Designing a minibinder against a transmembrane protein from the 50 kb inversion clade

The target is a transmembrane protein from the 50 kb inversion clade, or possibly one domain of it: MFIKEGTHRTLKEEMRKSMFYEITLEQKWEQVFSCDNNDGKKGNTVNVDAVVQKEVVVIAGWEAMMDNKMDVAESFLWFNSMNNVGEKNSVGLSMAIVERMKWEEERVGWLGGKEKGFQVKKVEEFEGTNKGWKKFGCYVLVETFVIKRLDGGIVLTYAFKHHHQLRSKWE

The starting binder is: MRRSRDDDARLRRYLRRADRLARELFREAFSGRRIPDFDDGTQTNPSIKFYFNPDGFFFYYRDPDTGEYHELGVERFPAQ

Predicted starting complex, target first:
């Protein structure tokens, strides 16, 4: 058993009711700051100032929180989310999955501190020619573990932000 | 009753073996990932698909180039 959804079950119940799951790792560039220059009055300098959340776990469309209690007998880590009407969704992940996700978090430079995020604070200069610029964006590389059921339904996503992988785009 | 306890003990042993296999497979998973081009959309890396049924645990690797699944490992439970 590697993934548990919802209500706690006995070992036999879990074996009979377990389903197929798929785990993938996705990468994309996420915009964390933008600035328009439609009237051309901003000049050639943009001050980037953004706070970026280190990691996000989502269950059923809502941000999930890690339960600090561990099921020692089964080596699971639980995550819980709550929607706007108070309905709770819970997912338990095997430590085999959790350790791989934590290894990825360490690889991208998040050492096990209490920081919840990082600040992107820098000055960017447009070096284009006579045309100028209309839009500026600052992007961070995001890696996301996506866990799906056989029917394609998303069980949980676990996203990590690369605080050393930033790119700027002028349009 | 005693038969039920023996079945639980066997099942837990197979779960521990499946856990050890999974840790090894997950360690190697996603190792060939690449950073997408800036203007590209989301890029998906190789996946591990696993099944859990009365016969055991079944682990498959999906080849990102072909989309085909290849069996990586199986932990079978004792006969019914």
């Amino acid at each position: 058993m590697f993934i548990k959804e919802g209500t706690h079950r006995t070992l036999k119940e879990e074996m009979r009711k377990s389903m197929f799951y798929e785990i993938t790792l996705e990468q994309k560039w996420e915009q964390v700051f933008s600035c328009d220059n439609n009237d051309g009055k901003k000049g050639n300098t943009v001050n980037v100032d953004a706070v970026v959340q280190k990691e996000v776990v989502v269950i059923a469309g809502w941000e999930a929180m890690m339960d600090n209690k561990m099921d020692v007998a089964e080596s699971f880590l639980w995550f819980n989310s709550m929607n706007n009407v108070g309905e709770k969704n819970s997912v338990g992940l095997s430590m085999a999955i959790v350790e791989r996700m934590k290894w990825e978090e360490e690889r991208v430079g998040w050492l096990g501190g209490k920081e919840k995020g990082f600040q992107v604070k820098k000055v960017e200069e447009f070096e284009g020619t006579n045309k100028g610029w209309k839009k500026f964006g600052c992007y961070v590389l995001v890696e996301t573990f996506v866990i799906k059921r056989l029917d394609g339904g998303i069980v949980l996503t676990y996203a990590f932000k690369h605080h050393h992988q930033l790119r700027s785009k002028w349009e | 009753m005693r038969r039920s306890r023996d079945d639980d003990a066997r099942l837990r042993r197979y779960l521990r073996r499946a856990d050890r296999l999974a840790r090894e497979l997950f360690r190697e998973a996603f190792s060939g990932r690449r950073i997408p081009d800036f203007d590209d959309g989301t890029q998906t890396n190789p996946s591990i698909k696993f099944y859990f049924n009365p016969d055991g645990f079944f682990f498959y690797y999906r080849d990102p180039d072909t989309g085909e699944y290849h069996e990586l490992g199986v932990e079978r439970f004792p006969a019914q």

All structures and binding effects described here are computed predictions, not measurements.

The first step swaps the binder's alanine 22 to leucine and phenylalanine 52 to leucine, and the design ranks about level with the start. On the first helix, Leu22 keeps the contact with target Phe2 and also reaches Ala96. On the first strand, Leu52 holds target Met1 and Met15 but loses Glu14. The gain and loss may cancel, and the start remains the incumbent, the best design so far.

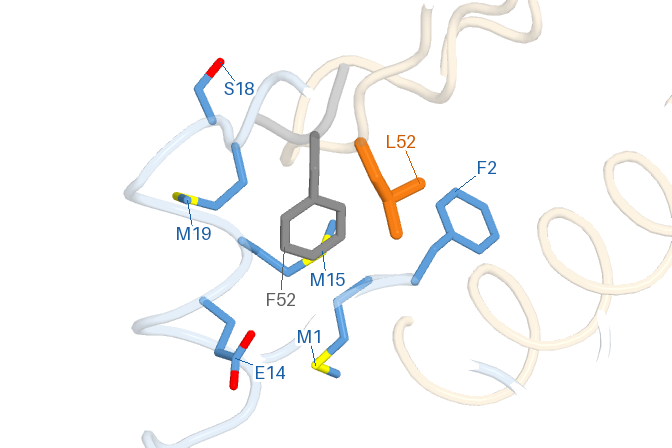
Phenylalanine 52 to leucine near target Met1, Glu14 and Met15, with the old side chain gray, the new one orange and target residues blue. The close-ups each come from a single predicted structure, whose polar contacts are dashed; the text counts only contacts that most of the models share.

Step 2 takes arginine 27 to serine, isoleucine 48 to valine and arginine 62 to glutamine, with no appreciable change in rank. Position 27 only grazes the target either way, and Val48 keeps the backbone hydrogen bond to target Ile23. Gln62 gives up a salt bridge to target Glu22, which suggests that this charge pair is dispensable.

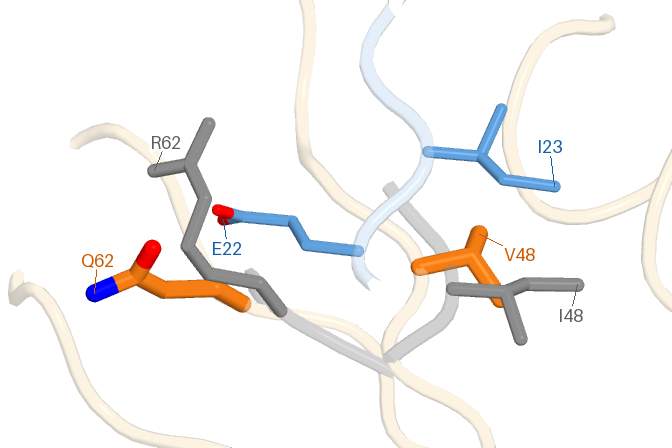
Isoleucine 48 to valine and arginine 62 to glutamine, with target Glu22 and Ile23.

In step 3, leucine 15 to methionine and phenylalanine 38 to glutamate leave predicted binding about the same. Met15 adds target Met1 to the existing contact with target Leu11. In the binder's long loop, Phe38 lies against target Trp29, Tyr139 and Arg167 through Lys169, whereas glutamate merely brushes Trp29 and Arg167. The contacts do not explain why so much lost packing costs so little.

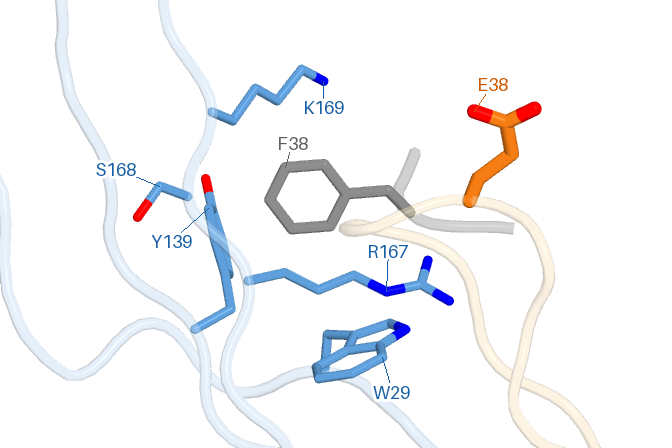
Phenylalanine 38 to glutamate, with target Trp29, Tyr139, Arg167 and Lys169.

Step 4 pairs asparagine 45 to glutamine with phenylalanine 52 to leucine and roughly ties with the incumbent. The longer Gln45 keeps hydrogen bonds to target Leu25 and Gln27 and now packs against both, though a further bond to the Leu25 backbone goes. Leu52 again loses target Glu14, this time gaining a backbone bond to Met19.

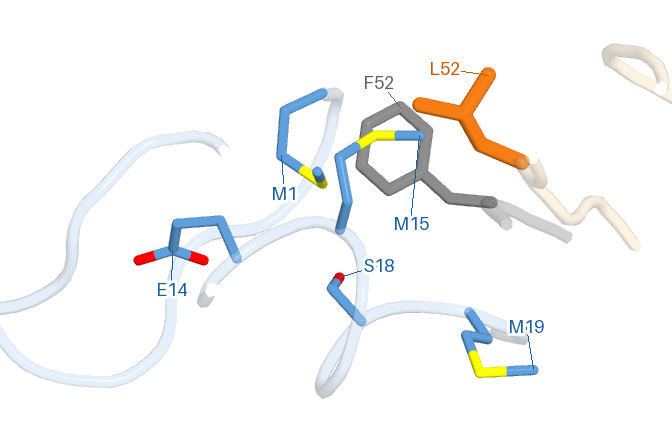
Phenylalanine 52 to leucine, with target Met1, Glu14, Met15 and Met19.

Swapping phenylalanine 30 to leucine and phenylalanine 50 to valine in step 5 is predicted to impair binding. Leu30 retains target Leu25 and Phe145 and meets Glu104, but leaves Ile23 and Thr24. Phe50 sits among target Phe2, Ile3, Tyr21 and Ile23, while valine hardly reaches Tyr21 and loses the backbone bond to it. Thinner hydrophobic packing or weaker strand pairing could be responsible.

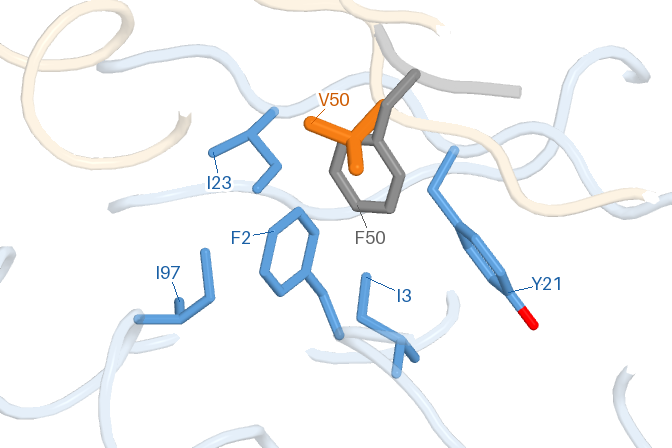
Phenylalanine 50 to valine, with target Phe2, Ile3, Tyr21 and Ile23.

Step 6 combines alanine 22 to leucine, asparagine 45 to glutamine and proline 54 to serine, and it ranks better. Leu22 extends from target Phe2 to Ala96 and Ile97, a nonpolar patch that suits a larger aliphatic side chain. Gln45 again packs against target Leu25 and Gln27, and Ser54 skims target Met15, where proline has no stable contact. The first two swaps each appeared in a tie alongside Leu52, so the credit cannot be apportioned. All three carry forward in the new incumbent.

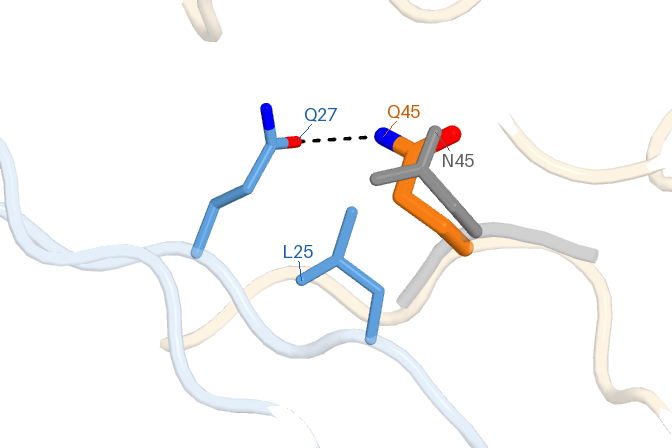
Asparagine 45 to glutamine, with target Leu25 and Gln27.

Aspartate 19 to glutamate and lysine 49 to isoleucine, in step 7, are predicted to improve binding. Glu19 is long enough to rest on target Phe2 and Ala96, which aspartate only grazes. Lys49 makes slight contact with target Tyr21 and Glu22, whereas Ile49 packs against Phe20 and Glu22. Its branched side chain also favors a strand, which may steady the pairing with the target. Both swaps join the incumbent.

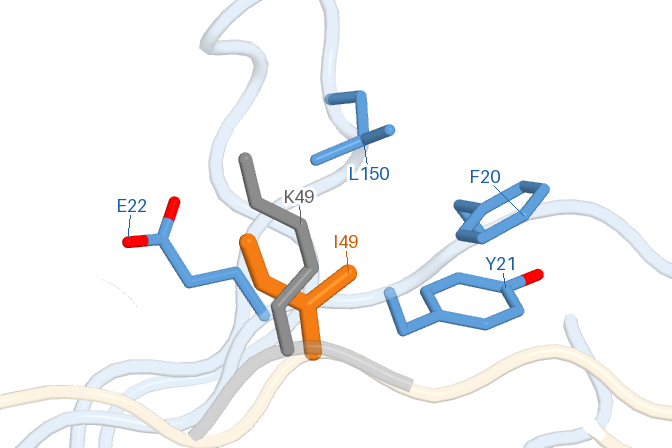
Lysine 49 to isoleucine, with target Phe20, Tyr21 and Glu22.

With phenylalanine 50 to isoleucine and asparagine 53 to serine, step 8 ranks better and becomes the incumbent. Ile50 loses target Ile3, Ile23 and the packing on Tyr21, but unlike valine it keeps Phe2 and the backbone bond to Tyr21. Ser53 settles against target Ser18, where asparagine only brushes Met15, and binder Phe52 gains a backbone bond to target Met19. Extended strand pairing may matter more here than bulk.

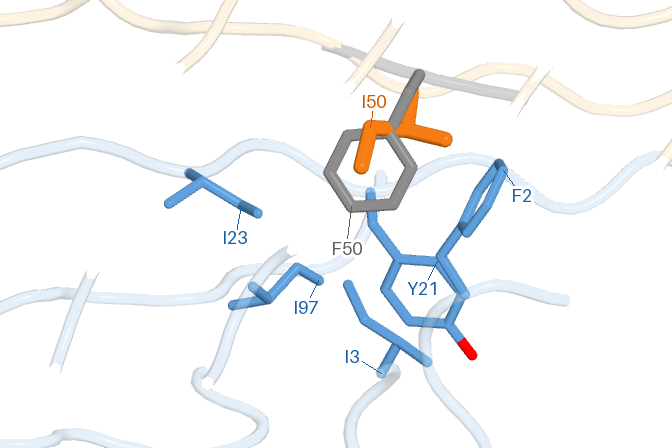
Phenylalanine 50 to isoleucine, with target Phe2, Ile3, Tyr21 and Ile23.

Step 9 swaps proline 36 to isoleucine, isoleucine 48 to phenylalanine and tyrosine 51 to glutamine, and ranks far worse. Ile36 trades target Leu141 for Lys28 and more contact with Gln27 and Trp29. Phe48 adds packing on target Ile23, while Gln51 keeps Phe20 but loses Ser18. The contacts hardly account for so large a fall, though losing proline's rigidity or tyrosine's ring might.

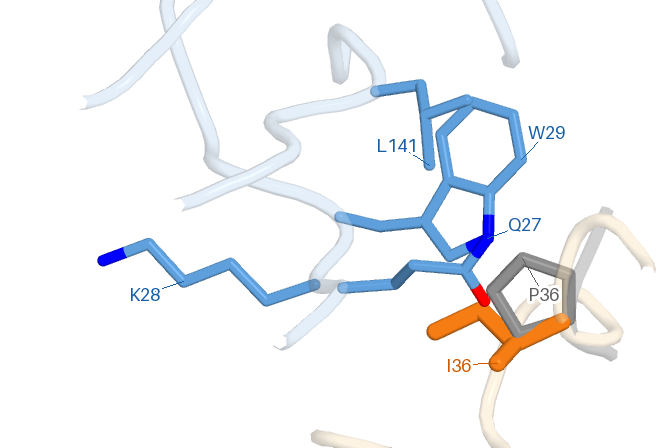
Proline 36 to isoleucine, with target Gln27, Lys28, Trp29 and Leu141.

In step 10, arginine 17 to leucine, tyrosine 51 to glutamine and phenylalanine 52 to leucine are predicted to impair binding severely. Position 17 has no lasting target contact in either form. Gln51 again loses target Ser18, and Leu52 loses Glu14 and Met19, its backbone bond shifting from Met19 to Ser18. Leu52 was tolerated earlier and Gln51 recurs from step 9, so suspicion falls on the glutamine, although it is never tested alone.

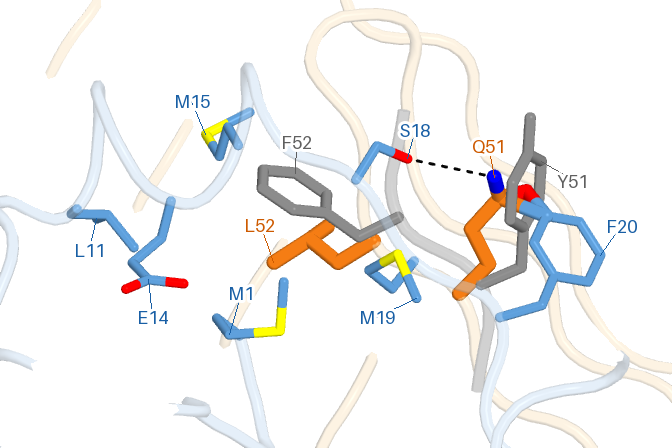
Tyrosine 51 to glutamine and phenylalanine 52 to leucine, with target Glu14, Ser18, Met19 and Phe20.

Step 11 brings aspartate 8 to phenylalanine, proline 46 to aspartate and tyrosine 51 to phenylalanine, and the design ranks worse. Phe8 loses a faint contact with target Lys12, Asp46 stays as marginal as proline near target Ile23 and Thr24, and Phe51 preserves the packing on target Ser18 and Phe20. These contacts explain little. The cause may lie in the binder's own shape, or in the missing tyrosine hydroxyl.

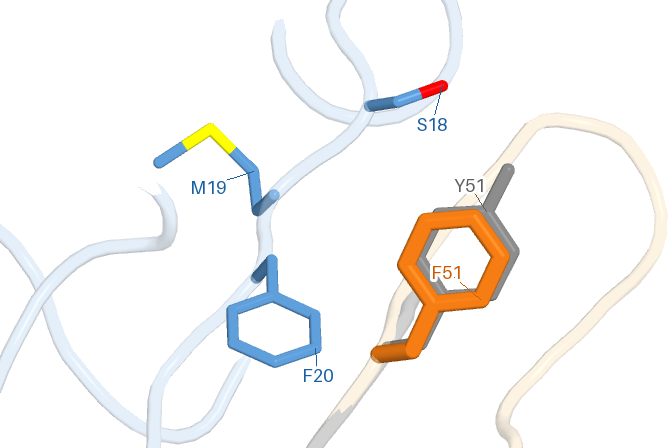
Tyrosine 51 to phenylalanine, with target Ser18, Met19 and Phe20.

Leucine 15 to glutamate and isoleucine 48 to phenylalanine make step 12 rank worse. Leu15 rests on target Phe2, but glutamate finds no stable partner, plausibly because a charge suits this hydrophobic surface poorly. Phe48 keeps the backbone bond to target Ile23 and packs against it, yet as in step 9 that extra contact comes with no net benefit.

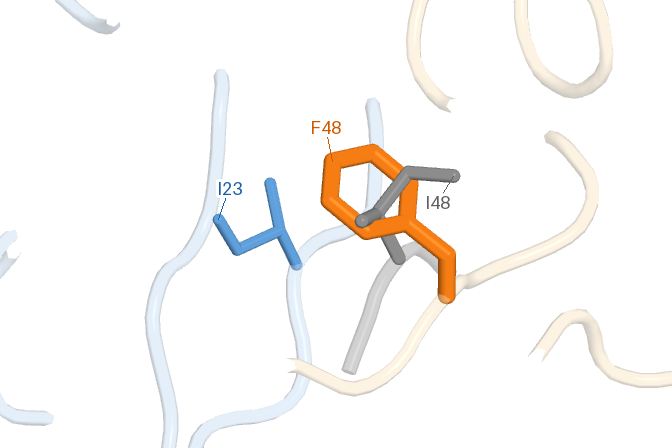
Isoleucine 48 to phenylalanine, with target Ile23.

Step 13, arginine 23 to tryptophan with isoleucine 49 to tyrosine, is predicted to impair binding. Arg23 packs against target Ala96 and forms a salt bridge with Glu99. Tryptophan gives these up to lie across Glu99, Arg100 and Trp103, while Tyr49 meets the same target residues as isoleucine. The bulkier rings may fit less well. The salt bridge alone is a doubtful explanation, since step 6 improved while losing it.

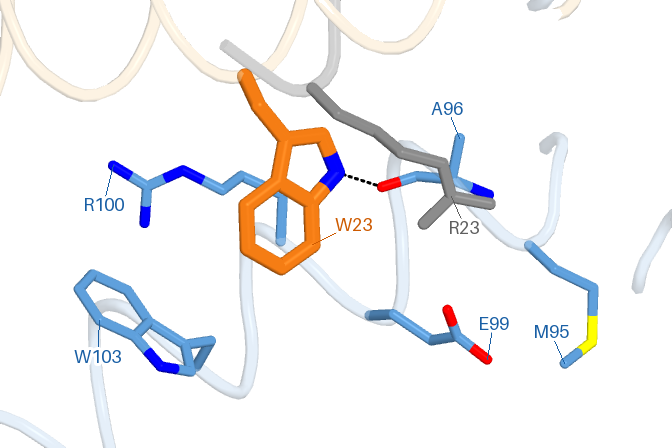
Arginine 23 to tryptophan, with target Ala96, Glu99, Arg100 and Trp103.

For step 14, isoleucine 35 to valine and phenylalanine 52 to methionine leave the ranking essentially unchanged. Val35 keeps target Trp29 and Leu141 but loses Gln165. Met52 drops target Glu14 and Met15 while retaining Met1 and Met19, backbone bond included. Both sites seem to accept a smaller hydrophobic residue, but the incumbent stays.

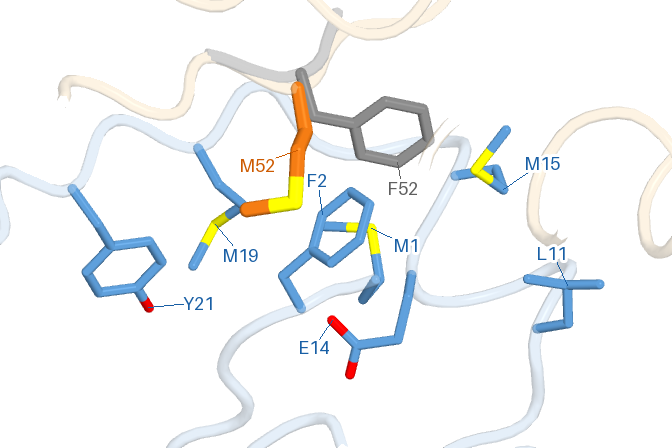
Phenylalanine 52 to methionine, with target Met1, Glu14, Met15 and Met19.

Step 15 swaps leucine 11 to glutamine and phenylalanine 59 to methionine, and the result ranks far worse. The binder's Leu11 packs against the target's Leu11, Lys12 and Met15, which polar glutamine scarcely touches. Met59 still meets target Phe2, though without an aromatic ring. Binder Phe26 and Ala29 also lose their backbone bonds to target Arg100, so the whole first helix may be less well seated.

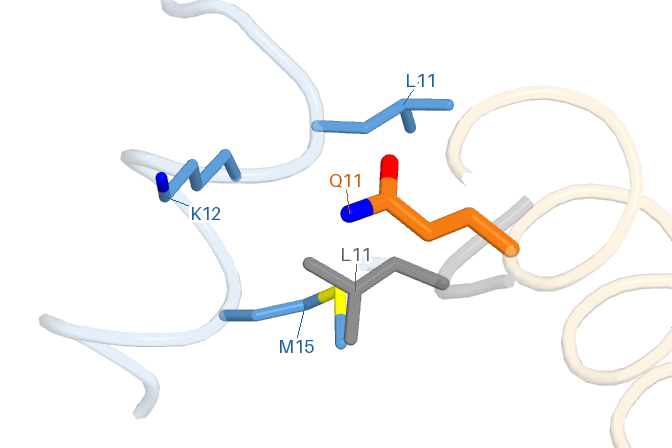
Leucine 11 to glutamine, with target Leu11, Lys12 and Met15.

The best design overall comes from step 8. It carries Glu19, Leu22, Gln45, Ile49, Ile50, Ser53 and Ser54, ranks far better than the start and has a confidently predicted interface: MRRSRDDDARLRRYLRRAERLLRELFREAFSGRRIPDFDDGTQTQPSIIIYFSSDGFFFYYRDPDTGEYHELGVERFPAQ

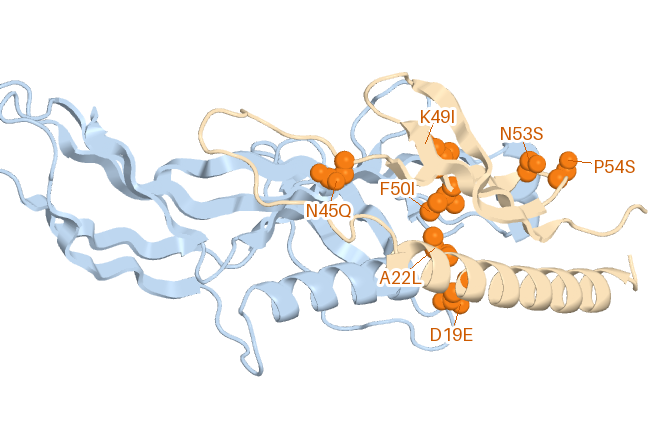
The final complex, with the target pale blue, the binder pale orange and the side chains that differ from the start as orange spheres.

The predictions favor a binder that pairs its backbone with the target strand from Met19 to Gln27 and covers the hydrophobic surface beside it. On the binder's strand, that means branched aliphatic residues at 48 and 49, isoleucine at 50, tyrosine at 51 against target Phe20, a hydrophobic residue at 52 and serine at 53, with Gln45 hydrogen bonding just ahead. On the helix, they favor leucines at 11, 15 and 22 facing target Met15, Phe2 and Ala96, along with Glu19 and Arg23. Binder Phe26, Phe30 and Phe59 supply aromatic packing, and Pro36 and a hydrophobic residue at 35 cover target Leu141. Positions 27, 38 and 62 appear forgiving.

Because the swaps come in groups, the cautions are inferences. The predictions disfavor polar residues at binder positions 11 and 15, glutamine at 51, valine at 50 together with leucine at 30, and added aromatic bulk at 23, 48 or 49.